The target is thioredoxin from an unclassified Sphingomonas.

Target sequence: MTTTIQSAGADDFNRLVLSAQGLGLVDFWAPWCGPCRAMAPALEDLAADYAGDCAIIKVDIEAHPDLGKQFNIGSLPTLVLFRDGAEIARVIGNKSRTQLAALLDENL

Starting nanobody, numbered sequentially along the chain: EVQLVESGGGLVQTGDSLRLSCAASGSYFDTGSMAWFRQAPGKQRELVARVSRRGRTRYADFAKVRFTISRDTAKQTVYLQMSSLRPEDTAVYYCAVTANRLNYWGQGTQVTVSS

Backbone model:
């Protein structure tokens, strides 16, 4: 399989995240969020390095405000780590590639 | 499904070296990281080393100096080169592979280090 960061919305969030097995990191972001865009290269590198280990999924909360409400997303970016559809960790704010890698490594 | 075949364990003396191998098969799975874990009698299973799909490595503190993990992506095989072995390294060593976000484990190979 090729490595791709998927975007999720109301129609496919359940399939991609809540009903999925294994580890998934969800980036809740918005187009107006500068720090969110600044973090994008780190997420692309993680997706390549953790392909097969963890899915990386983006949710635009401007486009899907109900998902932002459902997960109580107040500050952007917020990244939520799911295992088998259950939240197991959450980090708020722009994070470095190294910080995000540490989060994933602790939960593999 | 992913199948794992481990080899290279055995009985050795303090100071010896061993090289463990683990071949993964299951050609339709998106293979992620490959790792070695160990479990000594009465202890919990612990990470020894992990290598990512792109070759980035992580070691437990006890392993950083004496052990080297590597992988051959073309053969889907992971290796653990163990040097300067000590009796406390005695354990069952397990190969682990993450594929399609799920963890798969080998049956384990015994490493015994005598005084």
């Amino acid at each position: 399989m090729t490595t791709t960061i998927q975007s999720a919305g109301a129609d496919d969030f359940n399939r991609l995240v809540l009903s999925a097995q294994g580890l998934g990191l969800v980036d809740f972001w918005a187009p107006w969020c500068g720090p969110c865009r600044a973090m994008a290269p780190a997420l692309e590198d993680l997706a390549a390095d953790y392909a097969g280990d963890c899915a990386i999924i983006k949710v635009d909360i401007e486009a899907h405000p109900d998902l932002g409400k459902q997960f109580n997303i107040g500050s952007l970016p917020t990244l939520v780590l799911f295992r088998d559809g259950a939240e197991i960790a959450r980090v708020i704010g722009n994070k470095s590639r190294t910080q995000l890698a540490a989060l994933l490594d602790e939960n593999l | 499904e992913v199948q794992l075949v481990e080899s290279g364990g055995g009985l050795v003396q303090t100071g010896d070296s061993l090289r463990l191998s683990c071949a993964a098969s299951g050609s339709y799975f998106d293979t992620g990281s490959m790792a070695w874990f160990r479990q000594a009698p009465g202890k919990q299973r612990e990470l020894v080393a992990r290598v990512s799909r792109r070759g980035r490595t992580r070691y437990a503190d006890f392993a950083k100096v004496r052990f080297t993990i590597s992988r051959d992506t073309a053969k889907q095989t992971v290796y653990l080169q163990m040097s300067s072995l000590r009796p406390e390294d005695t354990a069952v060593y397990y190969c682990a592979v993450t594929a399609n976000r799920l963890n798969y484990w080998g049956q384990g190979t015994q490493v015994t280090v005598s005084s």

All structures and binding outcomes here come from computation, and none has been measured.

Trial 1 applies D30P+R56N+T98P to the starting nanobody, the first template. D30 rests against target M1 and T98 against target D53, while R56 forms salt bridges with target D49 and D105 and a hydrogen bond with Y50. The predicted effect is strongly negative, and no reliable complex emerges. The lost salt bridges could be responsible, as could prolines constraining the backbone of CDR1 and CDR3.

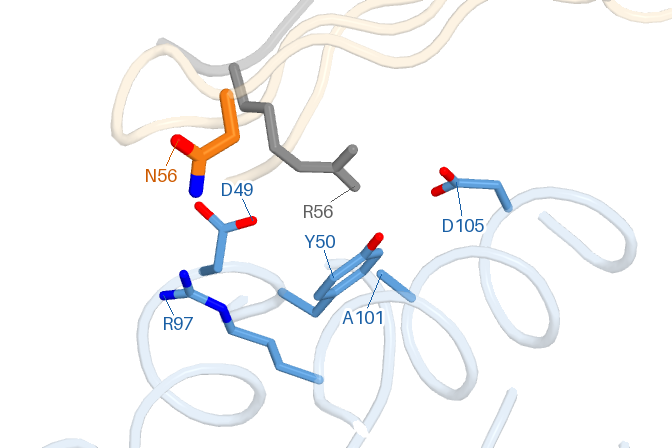
R56N near target D49, Y50 and D105, with the old side chain gray, the new one orange and target residues blue. Throughout, dashed lines are the polar contacts of just the one model drawn; only those that persist from model to model count as bonds in the text.

Trial 2 tests G32M+R58G+R101K. G32 grazes target A51 to D53, and R58 lies against target D105. R101 hydrogen-bonds to the target backbone at L23 and G52 and packs against C54 and A55. This variant is predicted to bind much worse, with no dependable placement. Lysine keeps arginine's charge but lacks its flat, branched hydrogen-bonding group, which may matter, although the other replacements could also be at fault.

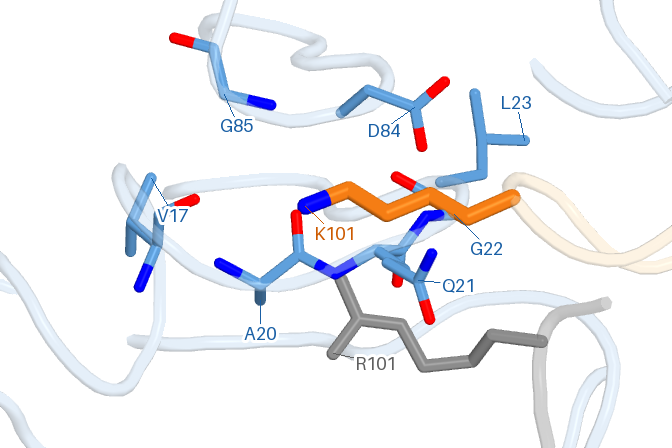
R101K laid onto the template's pose, near target Q21, G22 and L23.

Trial 3 is S52T+G55L+N103K. S52 hydrogen-bonds to target D49, G55 has no lasting contact, and N103 brushes target L108. The combination is expected to enhance affinity and becomes the template. T52 keeps the hydrogen bond and adds packing against target D49 and Y50, plausibly through its extra methyl group. K103 packs on target L108 and bonds to its backbone, while L55 makes no stable contact. Elsewhere, binder R50 gains a salt bridge to target D105, and T98 a hydrogen bond to target D53, so the credit may be shared.

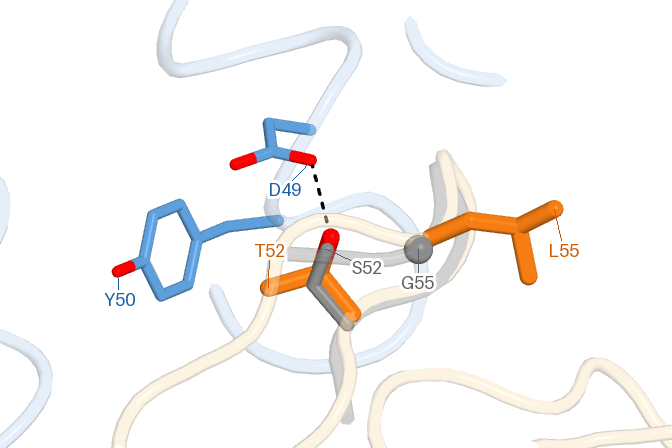
S52T and G55L beside target D49 and Y50.

Trial 4 introduces D30N+R54G. D30 now only skims target G52, whereas R54 forms salt bridges with target D45 and D49 and packs against A48. The pair is expected to help and is carried forward. N30 hydrogen-bonds to the backbone of target G52, and G54 makes a backbone-to-backbone bond with target D49. Binder R50 and R56 also give up salt bridges, although R56 gains contact with target Y50. Glycine may let CDR2 settle closer to the target helix, with a snug backbone fit outweighing exposed charge pairs.

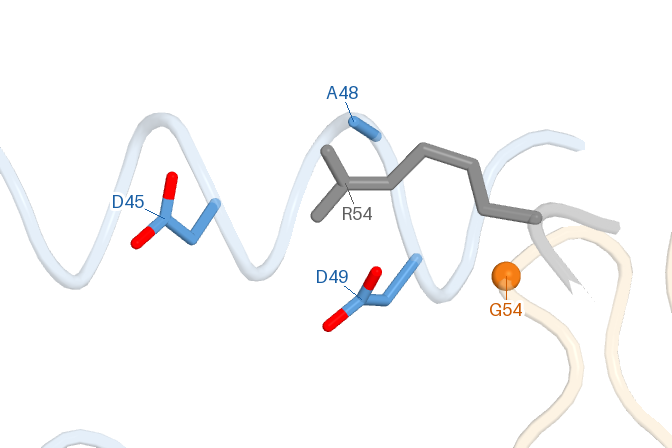
R54G beside target D45, A48 and D49.

Trial 5 makes G32E+T98S, at positions that lightly touch the target around G52 and D53. The result is predicted to bind worse, so the template stays. E32 packs against target A51 and G52, and S98 hydrogen-bonds to target D53, but the nanobody shifts. Binder S33 loses its backbone bond to D53, and R50 leaves target L108. A side chain at position 32 may push the partners out of register, at a cost that new contacts do not repay.

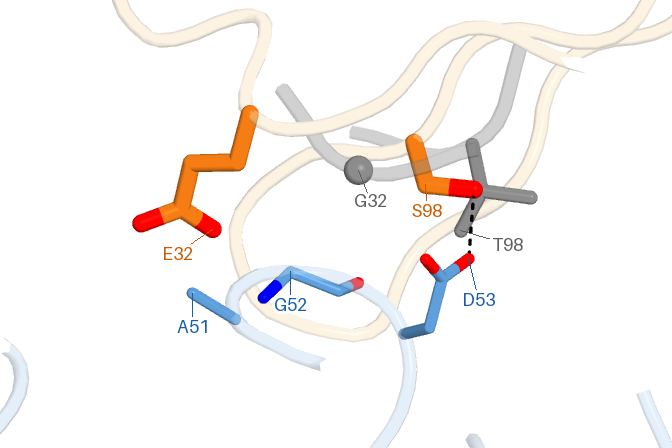
G32E and T98S near target A51, G52 and D53.

Trial 6 combines F29S+T31L+R56S+L102R. F29 has no persistent contact, and T31 grazes target A51 and G52. R56 engages target Y50 and D105, while L102 packs against target Q21. The predicted effect is positive, and this becomes the template. S56 hydrogen-bonds to target D49, as do the T52 side chain and, through an added bond, the G54 backbone. R102 hydrogen-bonds to target Q21, while positions 29 and 31 remain peripheral. The cluster of small donors around D49 is a plausible source of the gain, though no replacement is isolated.

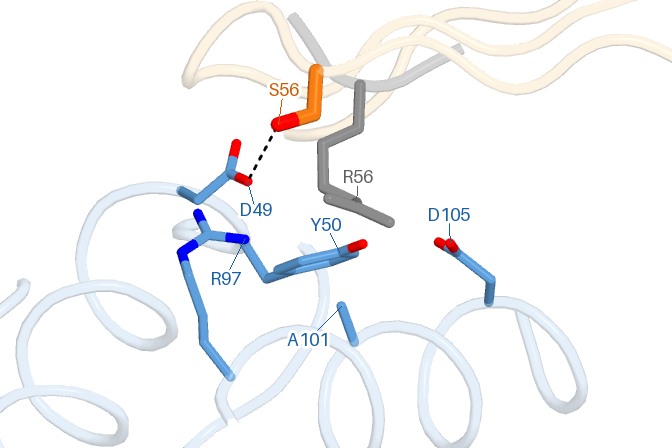
R56S near target D49, Y50 and D105.

Trial 7 tries N30D+G54A+T98D+R101G. N30 skims target A51 and G52, G54 bonds to target D49, and T98 packs on target D53. R101 holds the target backbone at Q21, L23 and G52. The set is expected to hurt badly, and no credible complex forms. Glycine removes the far-reaching side chain at 101, and an aspartate at 98 would probably be repelled by target D53.

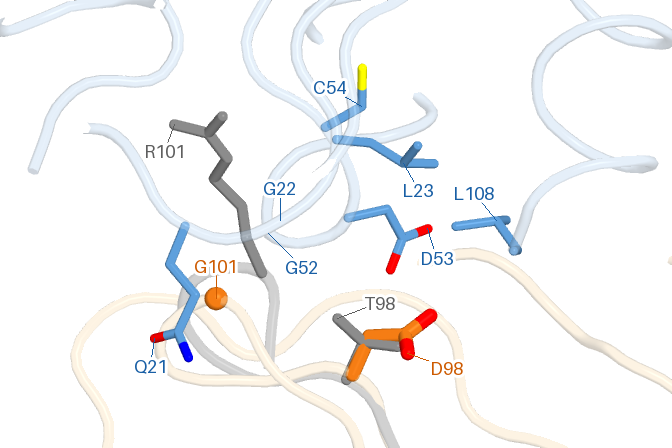
R101G and T98D laid onto the template's pose, near target Q21, L23, G52 and D53.

Trial 8 brings in T52D+G54H+A99G. T52 and G54 both hydrogen-bond to target D49, and A99 just reaches target G52. Affinity is expected to drop sharply, with the nanobody's position left unresolved. Aspartate at 52 would replace a donor with a negative charge facing D49, and histidine may disturb the close backbone approach at 54.

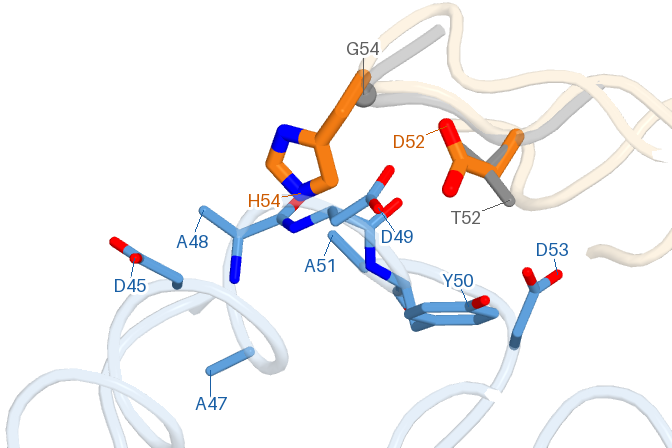
T52D and G54H laid onto the template's pose, near target A48, D49 and Y50.

Trial 9 tests G32L+G54Y+R58K+N100D. G32 and N100 lie lightly against target G52, G54 bonds to target D49, and R58 rests on target D105. These replacements are predicted to be very harmful, leaving no trustworthy pose. Both glycines sit close to the target surface, so bulky substitutes may prevent the same fit.

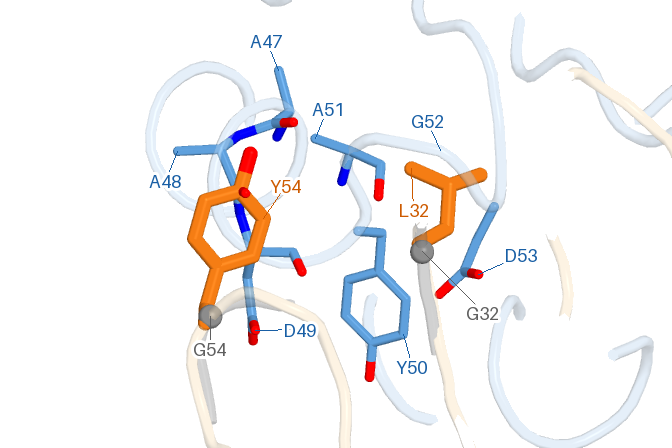
G54Y and G32L laid onto the template's pose, along target A47 to D53.

Trial 10 is Y28T+N30I+L55G+R101F. Y28 makes no regular contact, N30 brushes target A51 and G52, and L55 brushes target D49. R101 reaches the target backbone at Q21, L23 and G52. The combination is expected to reduce affinity and is set aside. F101 retains the backbone bond to G52 and the packing on target D53, C54 and A55, but the bonds to Q21 and L23 disappear. The other positions change little, suggesting that a ring can supply arginine's packing but cannot replace its polar tip.

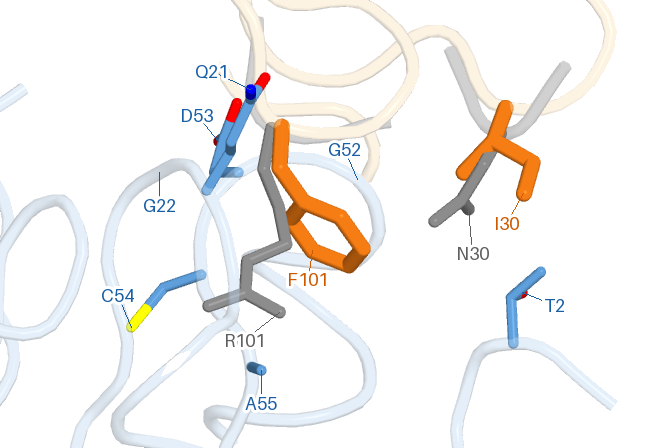
R101F and N30I near target Q21, G22 and G52 to A55.

Trial 11 applies S33A+R50F+T52A+L55I. S33 hydrogen-bonds to target D53 through both backbone and side chain, and T52 bonds to target D49. R50 packs on target L108, while L55 grazes target D49. The variant is predicted to bind far worse, and no convincing arrangement is found. The alanines remove hydroxyls that serve the target's aspartates, a likely cost whatever phenylalanine contributes.

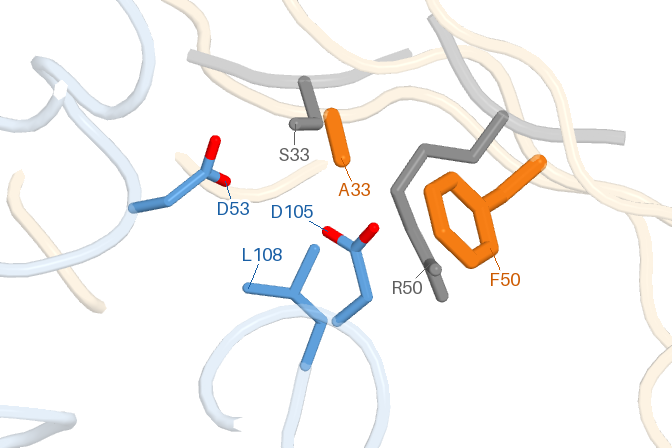
R50F and S33A near target D53, D105 and L108.

Trial 12 introduces G32L+S33D+T52I+T98S. G32, S33 and T98 gather around target D53, while T52 engages target D49 and Y50. The predicted effect is heavily negative, again without a reliable pose. Aspartate at 33 would confront the like charge of D53. Isoleucine at 52 is branched like threonine but cannot supply its hydrogen bond, and leucine may crowd position 32.

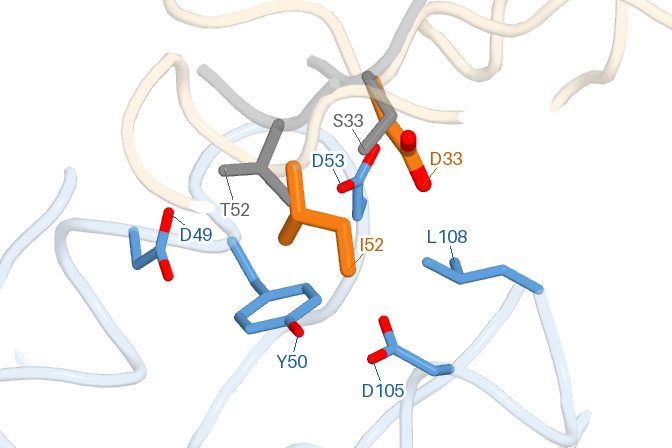
T52I and S33D laid onto the template's pose, near target D49, Y50 and D53.

Trial 13 pairs N30W+A99S, both at residues that skim target G52. The pair is expected to hurt, and the template is kept. W30 packs on G52, S99 still touches it only faintly, and binder R58 gains a hydrogen bond to the backbone of target D105. These contacts do not explain the decline.

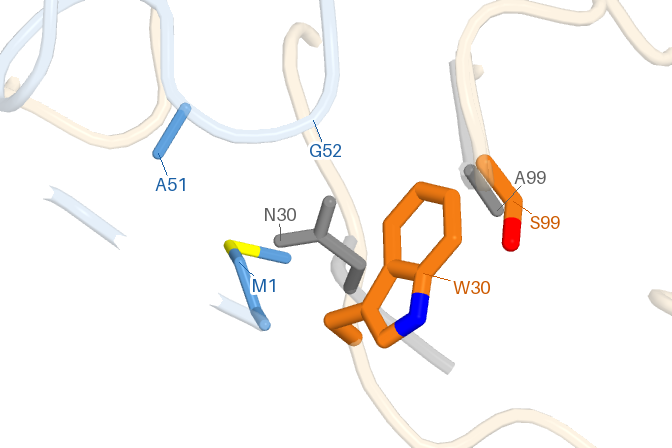
N30W and A99S near target M1, A51 and G52.

Trial 14 makes R50Y+R58Y+N100A+R101F. R50 and R58 rest on target L108 and D105 respectively, N100 grazes target G52, and R101 bonds to the target backbone at Q21, L23 and G52. Much worse binding is predicted, with no well-defined complex. Exchanging these arginines for rings removes flexible donors and positive charge opposite an acidic surface, which probably weakens the fit.

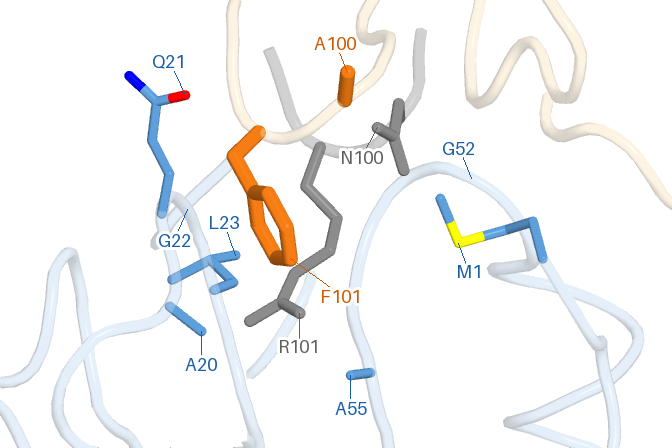
R101F and N100A laid onto the template's pose, near target Q21, L23, G52 and A55.

Trial 15 tests S56A+R101K. S56 hydrogen-bonds to target D49, and R101 spans the target's Q21 to L23 and G52 to A55 stretches. The pair is expected to reduce affinity greatly. A56 loses steady contact, and the bonding of binder T52 and G54 to D49 thins out. K101 merely packs against target Q21, with none of arginine's hydrogen bonds. Both replacements look conservative, yet each appears to remove a group that secures one part of the interface.

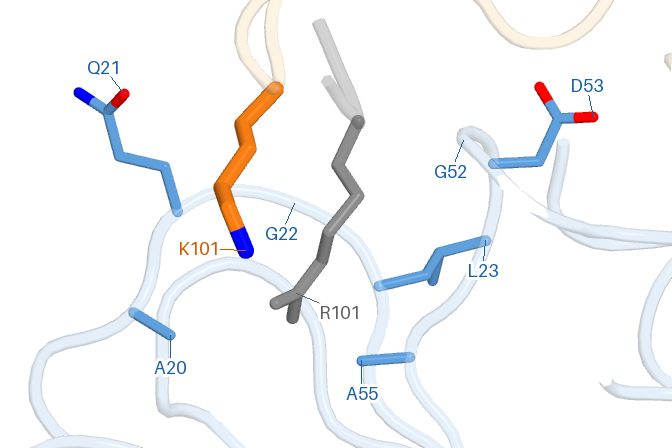
R101K near target Q21, L23, G52 and A55.

Trial 16 tries L55N+N100T+K103E, at residues that lightly touch target D49, G52 and L108, respectively. The set is predicted to be strongly harmful. N55 and E103 have no lasting contact, T100 remains marginal, and binder T98 loses its packing on target D53. These modest changes hardly account for so large a drop, although reversing the charge at 103 may be unfavorable near an acidic surface.

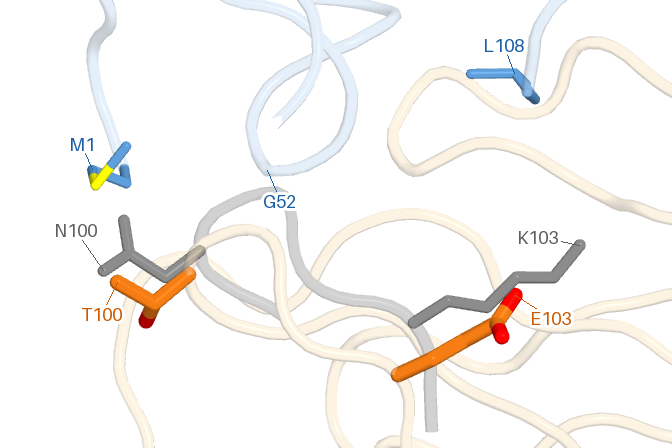
N100T and K103E near target M1, G52 and L108.

Trial 17 combines G32A+R50Y. G32 skims target A51 to D53, and R50 packs against target L108. The outcome is a large predicted loss of affinity, and the nanobody cannot be placed with confidence. Even a methyl group may be too much at 32, or a rigid ring may fit poorly at 50. Every variant altering either position has fared worse, but neither has been changed alone.

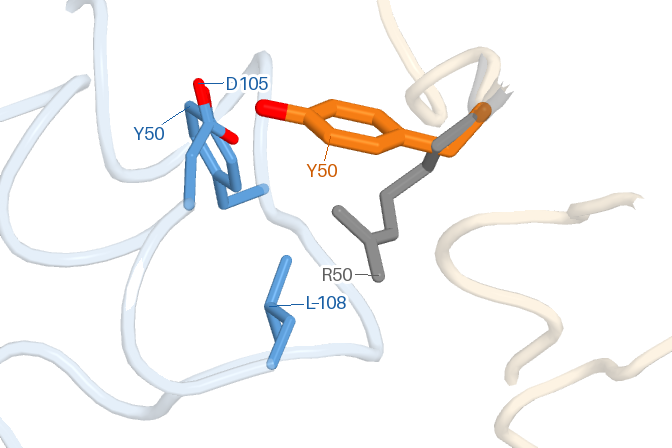
R50Y laid onto the template's pose, near target Y50, D105 and L108.

Trial 18 applies G54S+S56D+R58S+N100R. G54 and S56 bond to target D49, R58 lies on target D105, and N100 brushes target G52. The predicted effect is severely negative. S54 and S58 lose steady contact, D56 sits near the like charge of target D105, and R100 remains peripheral. Binder T52 also lets go of target D49, so repulsion and the unraveling of the D49 cluster are likely causes.

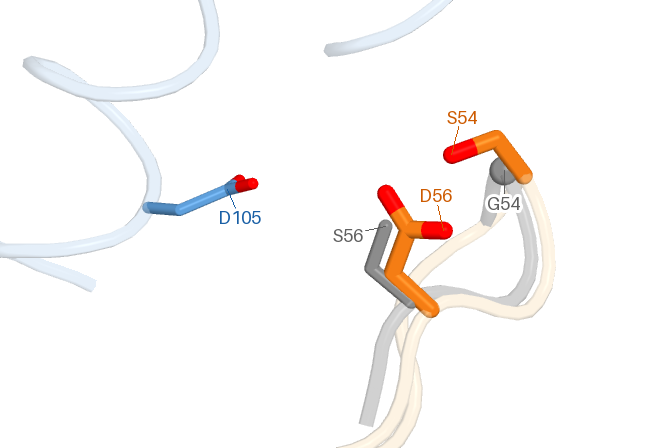
S56D and G54S near target D105, with the old binder laid onto the new pose.

The best design is the template from trial 6, carrying F29S+D30N+T31L+S52T+R54G+G55L+R56S+L102R+N103K. It is predicted to bind far better than the starting nanobody, with moderate confidence in its modelled interface.

Final sequence: EVQLVESGGGLVQTGDSLRLSCAASGSYSNLGSMAWFRQAPGKQRELVARVTRGLSTRYADFAKVRFTISRDTAKQTVYLQMSSLRPEDTAVYYCAVTANRRKYWGQGTQVTVSS

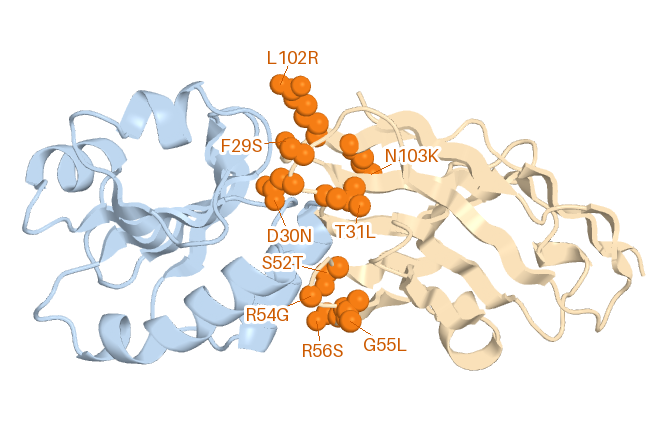
The whole final complex, with the target pale blue, the binder pale orange and side chains that differ from the start as orange spheres.

The predictions favor a binder that meets this target's aspartates with small hydrogen-bond donors. In CDR2, the hydroxyls of T52 and S56 and the backbone of G54 surround target D49, with T52 also packing on target Y50. Target D53 is served by the hydroxyl and backbone of binder S33 and by packing from T98. Arginine is preferred at binder position 101, where it bonds to the target backbone and packs against D53 to A55. Beside it, R102 offers a donor to target Q21, while binder R50 and R58 lay long side chains against target L108 and D105.

The predictions disfavor acidic side chains at binder positions 33, 52, 56, 98 and 103, removal of the hydroxyls at 33, 52 and 56, and lysine or aromatic rings in place of the arginines at 50, 58 and 101. They also favor keeping glycine at 32 and 54. Because the replacements were made in groups, these preferences are inferences, but together they point to close backbone fit and well-placed donors as more valuable than added bulk or extra salt bridges.